Mutating a nanobody against a bacterial D,D-heptose 1,7-bisphosphate phosphatase

The target phosphatase: MVVAKKAVFLDRDGVLNVEAGYIHNVEDLQLIPNVAKAVKKINDSGFFCCLVSNQSGPARGYYPDSHVKALHQRLEHLLWQEAQAKLDALYYCPYLSPQAGGVNPEFTYWGTWRKPNTGMLVAAAWEHNLDLKGSFMVGDKATDVDLAHNAGLTGILVTTGYGTKVMGGQYQHKTHPDYIASDLSEAVDWILQC

The starting nanobody (VHH): QVQLQESGGGLVQAGGSLRLSCAASGSISKFPNKGWYRQAPGKQRELVAAILGTDIIIYANSVKGRFTISRDNAANTVYLQMNSLKPEDTAVYYCNVHRDIDGYYEEDYWGQGTQVTVSS

Here is the predicted structure of the unmutated complex.
């Protein structure tokens, strides 16, 4: 029996890159300080490092899905250039319902893929033989903590991006993260001491 | 909750101009993303123009250089100035405001639409 690997799941905006809403120009995607080194620590630890993000731009008609792929290529390039860090897999949800503003029929439907639904985590676990129970989700939003708890993971809230507003009740809803970190670097250090 | 009402549509000859207004029943400054969409009979709704956040503005290729989106937060109104109108611009035009690009309960509001008809 092959023992399932543990993972660190990462949100994109506000965790890896500076939160900037809809990033229309690929060159405007910029890393938050020290995240490349934090990802490198994950790479060196034996954890599977996996991006999990909601990306509604295609569903809203703001840009094509190929633009999201281009943003992810730049993100991977920046991580590699700064620390020789890599993401082992990338999952994202380009879908919205019509009620939520989906206008591109290719990306308009209800489904289980969009966070805090667990579809992306379940797919990652199936495809890469991951132990979700022993895994971590790091995000800056209440929906990331909810995702973790819905899937049986440890949920970590960072105070970069929207995290301070979430904790202050100024964004989304009240949430109870298992740990609160100032940024991804602190979150990773905490994970590695568990 | 916000209600949106479009106005300013009507019948206009090709080459003419119209200015659409979208009046909101409450503050639109809470919604960083604002847009105009249109739907012609038998076709899918499509993006015409959007303001994303404070300073990013995008236009569909078919309207670039002819249409201008703007807003007046004090008047709680979003505008679409449409110049050099073509028969292909004939559609019902809808305004939209939203916030939370990644939220569980996104606040998304749509107007009822205003008809624009461009005669040749």
């Amino acid at each position: 029996m092959v023992v399932a690997k543990k993972a660190v799941f990462l949100d994109r905006d506000g965790v890896l890159n500076v939160e900037a809403g809809y990033i229309h120009n690929v060159e405007d995607l910029q890393l938050i300080p020290n995240v490349a080194k934090a990802v490198k620590k994950i790479n060196d630890s034996g954890f599977f490092c996996c991006l999990v993000s909601n990306q509604s731009g295609p569903a809203r008609g703001y840009y094509p899905d190929s633009h999201v792929k281009a943003l992810h290529q730049r993100l991977e390039h920046l991580l590699w250039q700064e620390a020789q860090a890599k993401l082992d897999a990338l999952y994202y949800c380009p879908y919205l319902s019509p009620q939520a503003g989906g206008v591109n029929p290719e990306f308009t439907y209800w489904g289980t893929w969009r966070k805090p639904n667990t579809g992306m985590l379940v797919a990652a676990a199936w495809e890469h033989n991951l132990d979700l129970k022993g895994s971590f989700m790091v995000g800056d939003k209440a929906t990331d903590v909810d995702l973790a708890h819905n899937a049986g993971l440890t949920g970590i809230l960072v105070t970069t991006g929207y995290g301070t507003k979430v904790m202050g009740g100024q964004y989304q809803h009240k949430t109870h993260p298992d740990y609160i970190a100032s940024d991804l670097s602190e979150a990773v250090d905490w994970i590695l001491q568990c | 909750q916000v209600q949106l009402q479009e106005s300013g549509g009507g019948l206009v000859q090709a080459g003419g101009s119209l200015r659409l207004s979208c009046a909101a029943s409450g503050s639109i400054s809470k919604f960083p993303n604002k847009g105009w969409y249109r739907q012609a009979p038998g076709k899918q709704r499509e993006l015409v123009a959007a303001i994303l956040g404070t300073d990013i503005i995008i236009y569909a290729n078919s309207v670039k250089g002819r249409f201008t989106i703007s807003r007046d937060n004090a008047a709680n109104t979003v505008y679409l100035q449409m110049n050099s109108l073509k028969p292909e611009d004939t559609a019902v035009y809808y305004c939209n405001v939203h916030r939370d690009i990644d939220g569980y309960y996104e606040e998304d509001y749509w107007g009822q639409g205003t008809q624009v008809t461009v005669s040749s």

Numbering is sequential along each chain, with no antibody scheme. All structures and binding outcomes here are computed predictions, and none has been measured.

The site includes an aromatic patch (target Y22, H24 and Y62) and several positive side chains (target R60, R114 and K141). The binder's N33, L47, A50, L52 and I58 cover the patch, while its framework Y37, Q44 and W110 meet the surface around target V103 and P105. CDR3, rich in acidic residues, reaches the positive groups. Each round mutates the working design, the best so far, and only improvements are carried forward.

Round 1 is G103D in CDR3, and predicted binding stays where it was. The glycine's backbone hydrogen bond to target R114 gives way to a salt bridge with the same arginine. One polar contact replaces another, apparently an even trade, so the glycine stays.

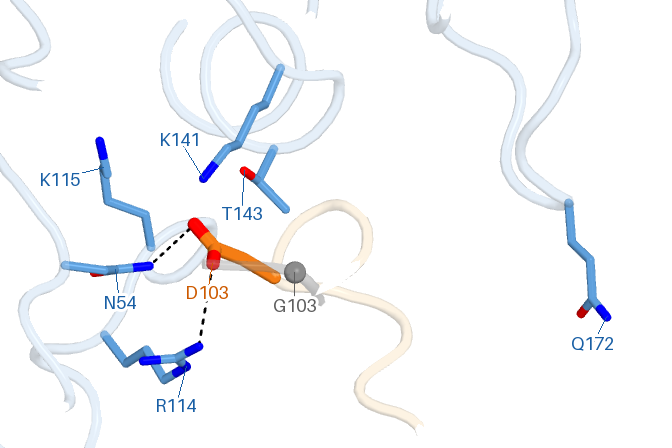
G103D near target R114, K141 and Q172, with the old side chain gray, the new one orange and target residues blue. Throughout, dashed lines are the polar contacts of just the one model drawn; some don't hold up in repeat predictions, and the text doesn't count them.

With D100S in CDR3 for round 2, modelled binding is about the same as for the working design. The aspartate hydrogen-bonds to and packs against target Y171, whereas serine holds no lasting contact. Binder G103 also loses its hydrogen bond, but binder D102 picks up packing against target Y171, which may compensate.

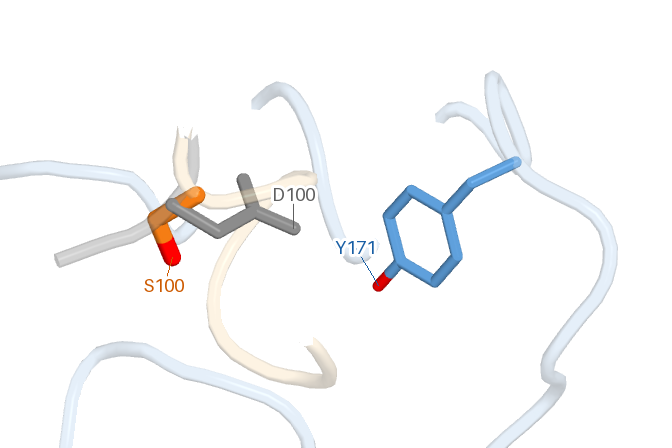
D100S beside target Y171.

In round 3, the binder bearing L52Y+G103I+Y104F is predicted to underperform the working design badly. Originally, L52 in CDR2 lies against target Y22 and Y62, G103 bonds to target R114, and Y104 in CDR3 rests on target P116 and T143. The variant cannot be placed reliably. Added bulk or lost glycine flexibility could be responsible, but the mutations cannot be judged separately.

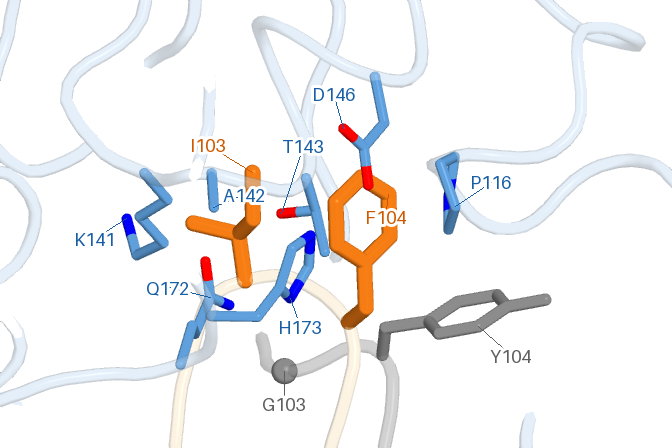
G103I+Y104F near target P116, T143 and D146, with the variant overlaid on the earlier pose.

Introduced in round 4, D108F in CDR3 produces a loss in predicted binding. The aspartate forms a salt bridge with target R60 and a hydrogen bond to the backbone of target G101. Phenylalanine only packs against target Q99 and A100, and a new hydrogen bond from binder D102 to target T143 does not make up the difference. A large nonpolar ring seems a poor fit for this polar spot.

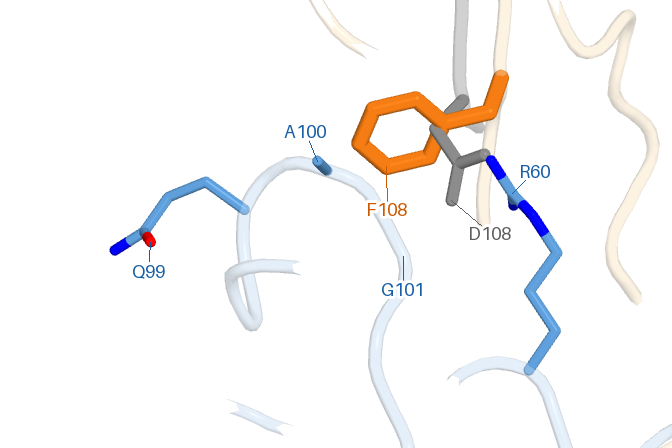
D108F among target R60, Q99, A100 and G101.

When it comes to round 5 and H98W+E106D+D108N, all in CDR3, predicted binding gets much worse. The original residues all engage target R60: H98 by a hydrogen bond, E106 and D108 by salt bridges. No dependable binding mode emerges for the variant, and this round alone cannot assign the blame.

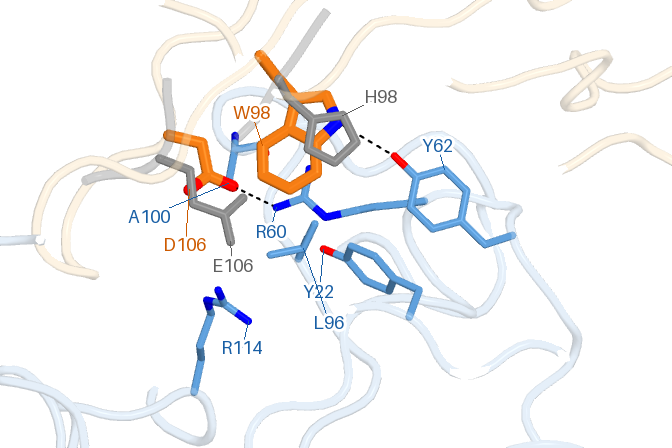
H98W+E106D near target Y22, R60, Y62 and R114.

With A50I+I101V+D102G in round 6, computed binding is far weaker. A50 in CDR2 sits against target Y62. In CDR3, I101 packs on target G21 and Y22, and D102 pairs with target K141. The variant's position is too uncertain to read contacts from. Crowding at binder position 50, loss of the salt bridge and a looser loop are all possible causes.

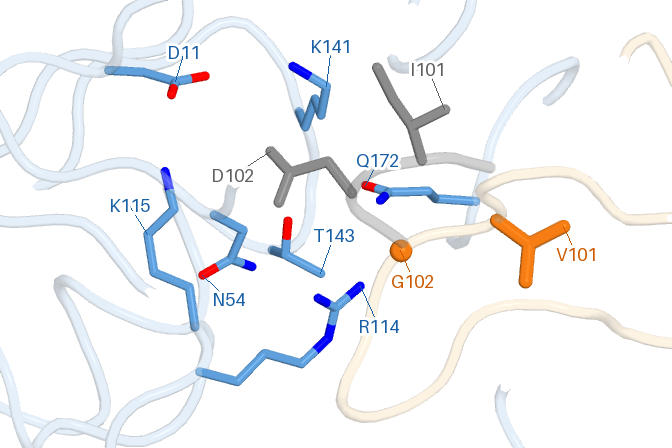
I101V+D102G near target D11, N54 and K141, with the variant overlaid on the earlier pose.

The round 7 binder, bearing H98D, falls far short of the working design in the prediction. Histidine nestles against target Y22, R60 and Y62 and hydrogen-bonds to the latter two, while the aspartate variant has no trustworthy placement. A negative charge might look attractive beside arginine, but it apparently cannot replace a ring that both packs and hydrogen-bonds.

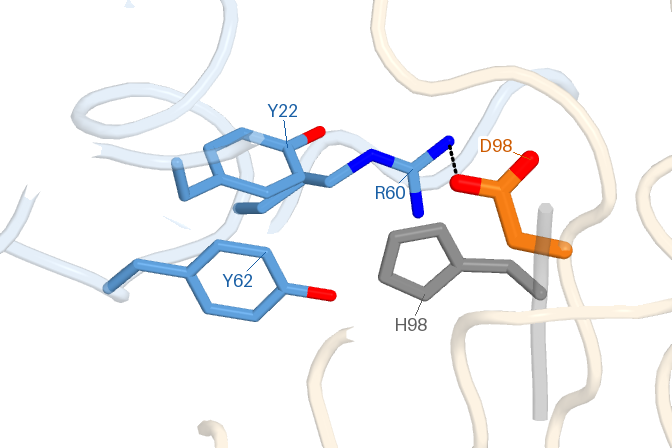
H98D beside target Y22, R60 and Y62.

Introduced in round 8, I101E produces a gain in predicted binding and joins the working design. Isoleucine's packing on target G21 and Y22 and its backbone bond to target S56 are replaced by a backbone bond to target R114. Binder R45 also takes over from W110 against target V103. An acid may suit the positive surroundings, but with no steady side-chain contact in this model, the gain is not fully explained.

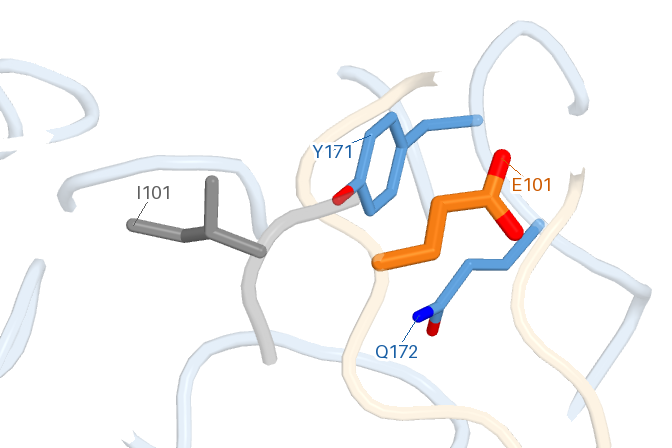
I101E near target Y171 and Q172, with the old binder overlaid on the new pose.

As for round 9, I58S in CDR2, predicted binding gets worse. Isoleucine packs against target Y62, whereas serine only grazes target H24. Binder A50 loses its contact with that tyrosine too, although binder L52 gains one with target H24. The likely lesson is that the tyrosine needs hydrophobic cover.

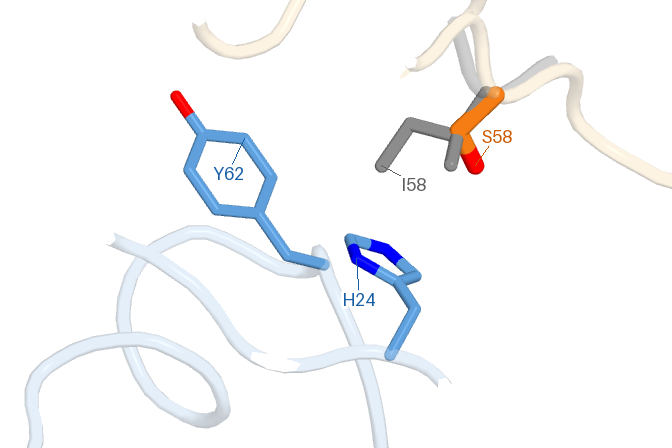
I58S beside target H24 and Y62.

With E106D alone in round 10, modelled binding is about level with the working design. The shorter acid drops the salt bridges to target R60 and R114, and binder L52 slips off target Y22. Those bridges evidently add little net benefit, perhaps because pairing charges costs them their contact with water.

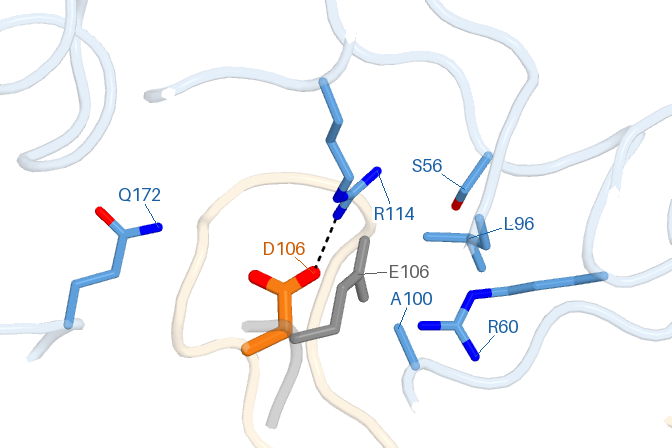
E106D near target R60, A100 and R114.

In round 11, the binder bearing I56M in CDR2 is predicted to perform like the working design. Both side chains pack against target H24, so exchanging one hydrophobic residue for another seems to offer that histidine nothing new.

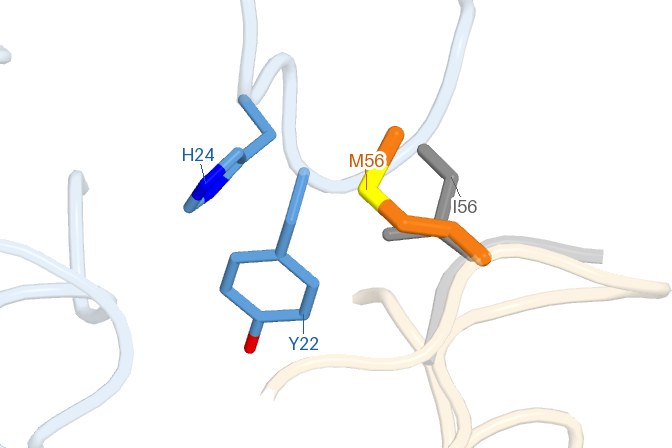
I56M beside target Y22 and H24.

Introduced in round 12, I56S+E106A+D108N produces a large gain in predicted binding, and all three are kept. Binder S56 now hydrogen-bonds to target H24 in place of packing on it. A106 gives up the salt bridges and just brushes target R60 and A100, while N108 keeps its packing on target A100 without pairing with the arginine. Binder L47 gains contact with target G61, and W110 displaces R45 against target V103.

The new hydrogen bond and the removal of surplus negative charge are both plausible contributors, but no mutation can take the credit alone. Notice that D108N also appeared in round 5, with very different company.

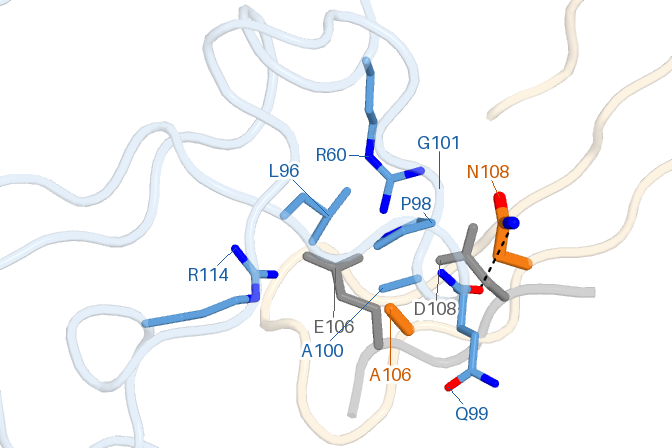
E106A+D108N near target R60, A100 and R114.

When it comes to Y105Q in CDR3, round 13, predicted binding holds steady. Packing moves from target H173 to target Q172. Binder D102 gains a salt bridge with target R114, while binder N33 and A50 lose contact with the aromatic patch. These shifts may cancel, and the tyrosine stays.

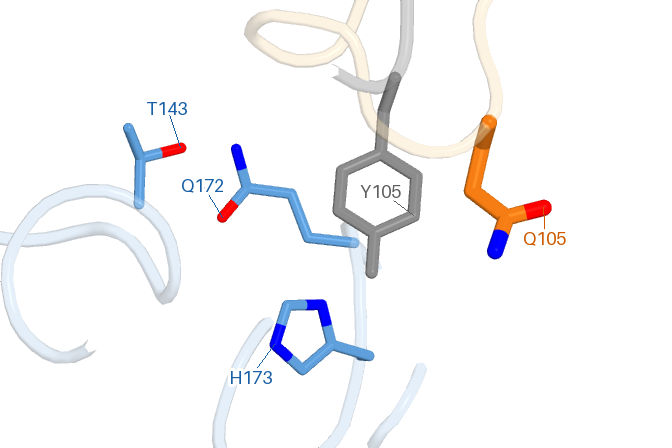
Y105Q near target T143, Q172 and H173.

With G103D tried again in round 14, modelled binding is stronger, and the mutation is carried forward. Glycine here only skims target R114, and aspartate only skims target Y171 and Q172. The gains lie elsewhere: binder H98 packs on target Y62, D100 on target Y171 and E101 on target N54, although Y104 loses a hydrogen bond to target D146. The aspartate may help by shaping the loop. Since it was neutral in round 1, its value seems to depend on the surrounding sequence.

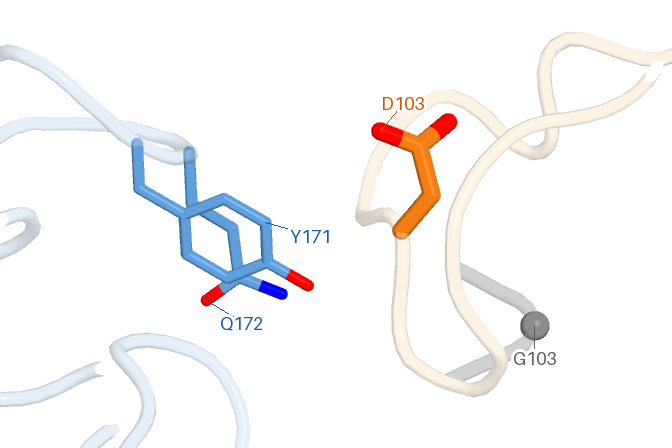
G103D near target Y171 and Q172, with the old binder overlaid on the new pose.

The round 15 binder, bearing the reversion E101I, is predicted to underperform the working design. By now the glutamate is well embedded, with hydrogen bonds to target Y22 and S56, packing on target N54 and Q55, and a salt bridge to target R114. Isoleucine manages only a backbone bond to target Q172. Binder D100 finds new partners in target Y22 and R60, but apparently cannot replace that network.

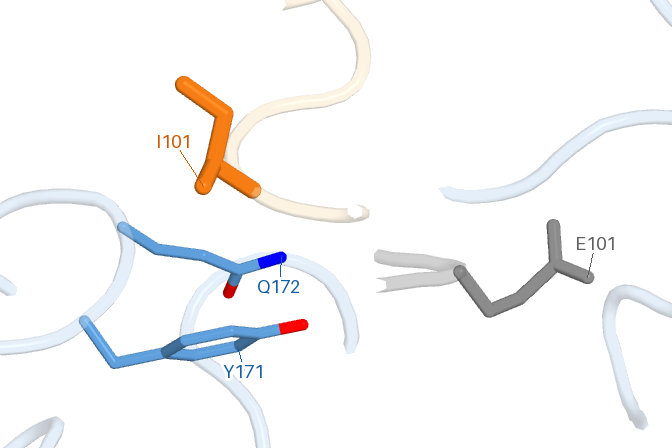
E101I near target Y171 and Q172, with the old binder overlaid on the new pose.

Introduced in round 16, E101M produces a loss in predicted binding. Methionine is long and flexible like glutamate, yet it only packs against target Q172, and binder D102 loses its packing on target K141. Together with the isoleucine results, this suggests that the position needs the carboxylate's chemistry as well as reach.

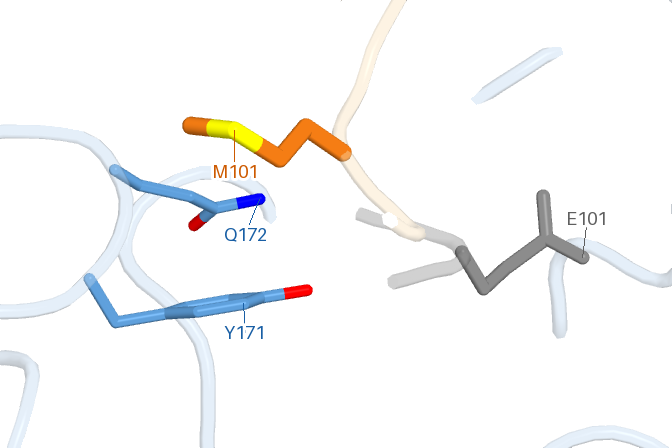
E101M near target Y171 and Q172, with the old binder overlaid on the new pose.

As for D100I in round 17, predicted binding gets much worse. The aspartate now hydrogen-bonds to target Y162 and packs against it and target Y171, while the isoleucine variant has no credible docked structure. Serine was tolerated in an earlier background, so the trouble may be branched, nonpolar bulk more than the missing charge.

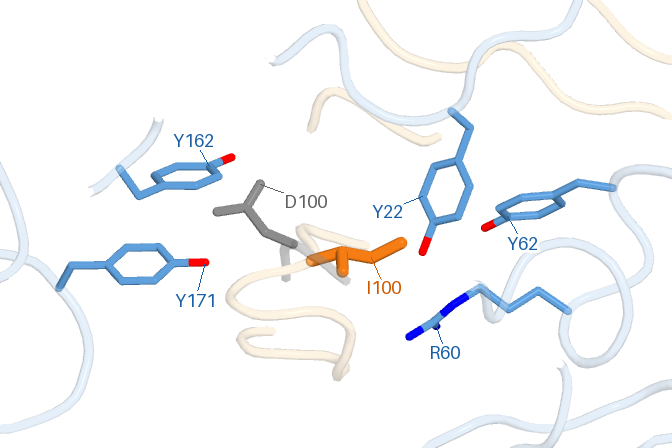
D100I near target Y22, Y162 and Y171.

With H98W alone in round 18, computed binding is far weaker. Tryptophan still packs on target R60 and Y62 and hydrogen-bonds to the tyrosine, but loses the bond to the arginine and the contact with target Y22. Binder N33, A50 and D100 also lose packing. The bigger ring probably pushes the surfaces apart, and it may have contributed to the round 5 result.

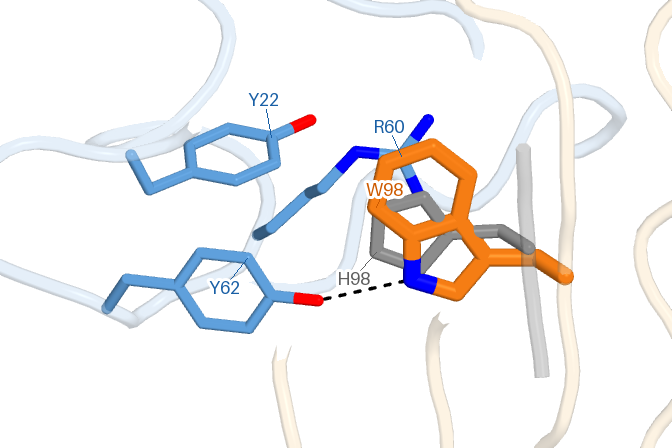
H98W beside target Y22, R60 and Y62.

The best design overall is the one from round 14, carrying I56S+I101E+G103D+E106A+D108N. It is predicted to bind far better than the starting nanobody, with a confidently modelled interface.

Its sequence: QVQLQESGGGLVQAGGSLRLSCAASGSISKFPNKGWYRQAPGKQRELVAAILGTDSIIYANSVKGRFTISRDNAANTVYLQMNSLKPEDTAVYYCNVHRDEDDYYAENYWGQGTQVTVSS

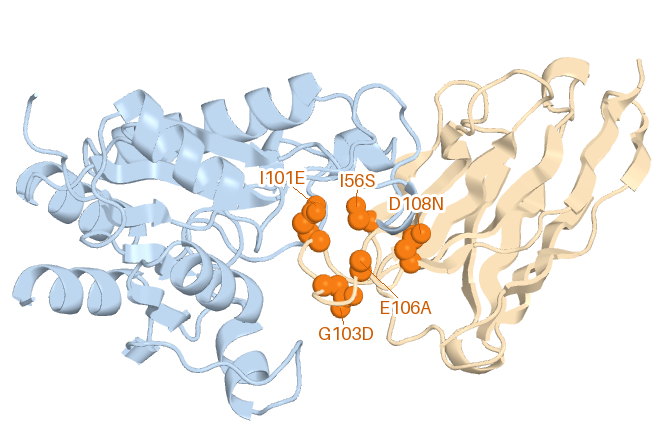
The final complex, with the target pale blue, the binder pale orange and side chains that differ from the start as orange spheres.

For this target, the predictions favor a CDR3 that fits closely and places its charges selectively. They favor histidine at binder position 98, among target Y22, R60 and Y62, and glutamate at 101, reaching target Y22, S56 and R114. Position 100 seems to want a small polar side chain, and aspartate at 103 helps in the later background. Binder D102 pairs with target K141, though it was never mutated alone. On the aromatic patch, the predictions favor hydrophobic cover of target Y62 by binder I58, with L47, A50 and L52 alongside. They also favor serine at binder position 56, facing target H24, as part of a set with alanine at 106 and asparagine at 108.

The substitutions they disfavor in the binder are aspartate or tryptophan at 98, isoleucine at 100, hydrophobic residues at 101, serine at 58 and phenylalanine at 108. Nor do they reward every possible salt bridge: the best design leaves target R60 without one.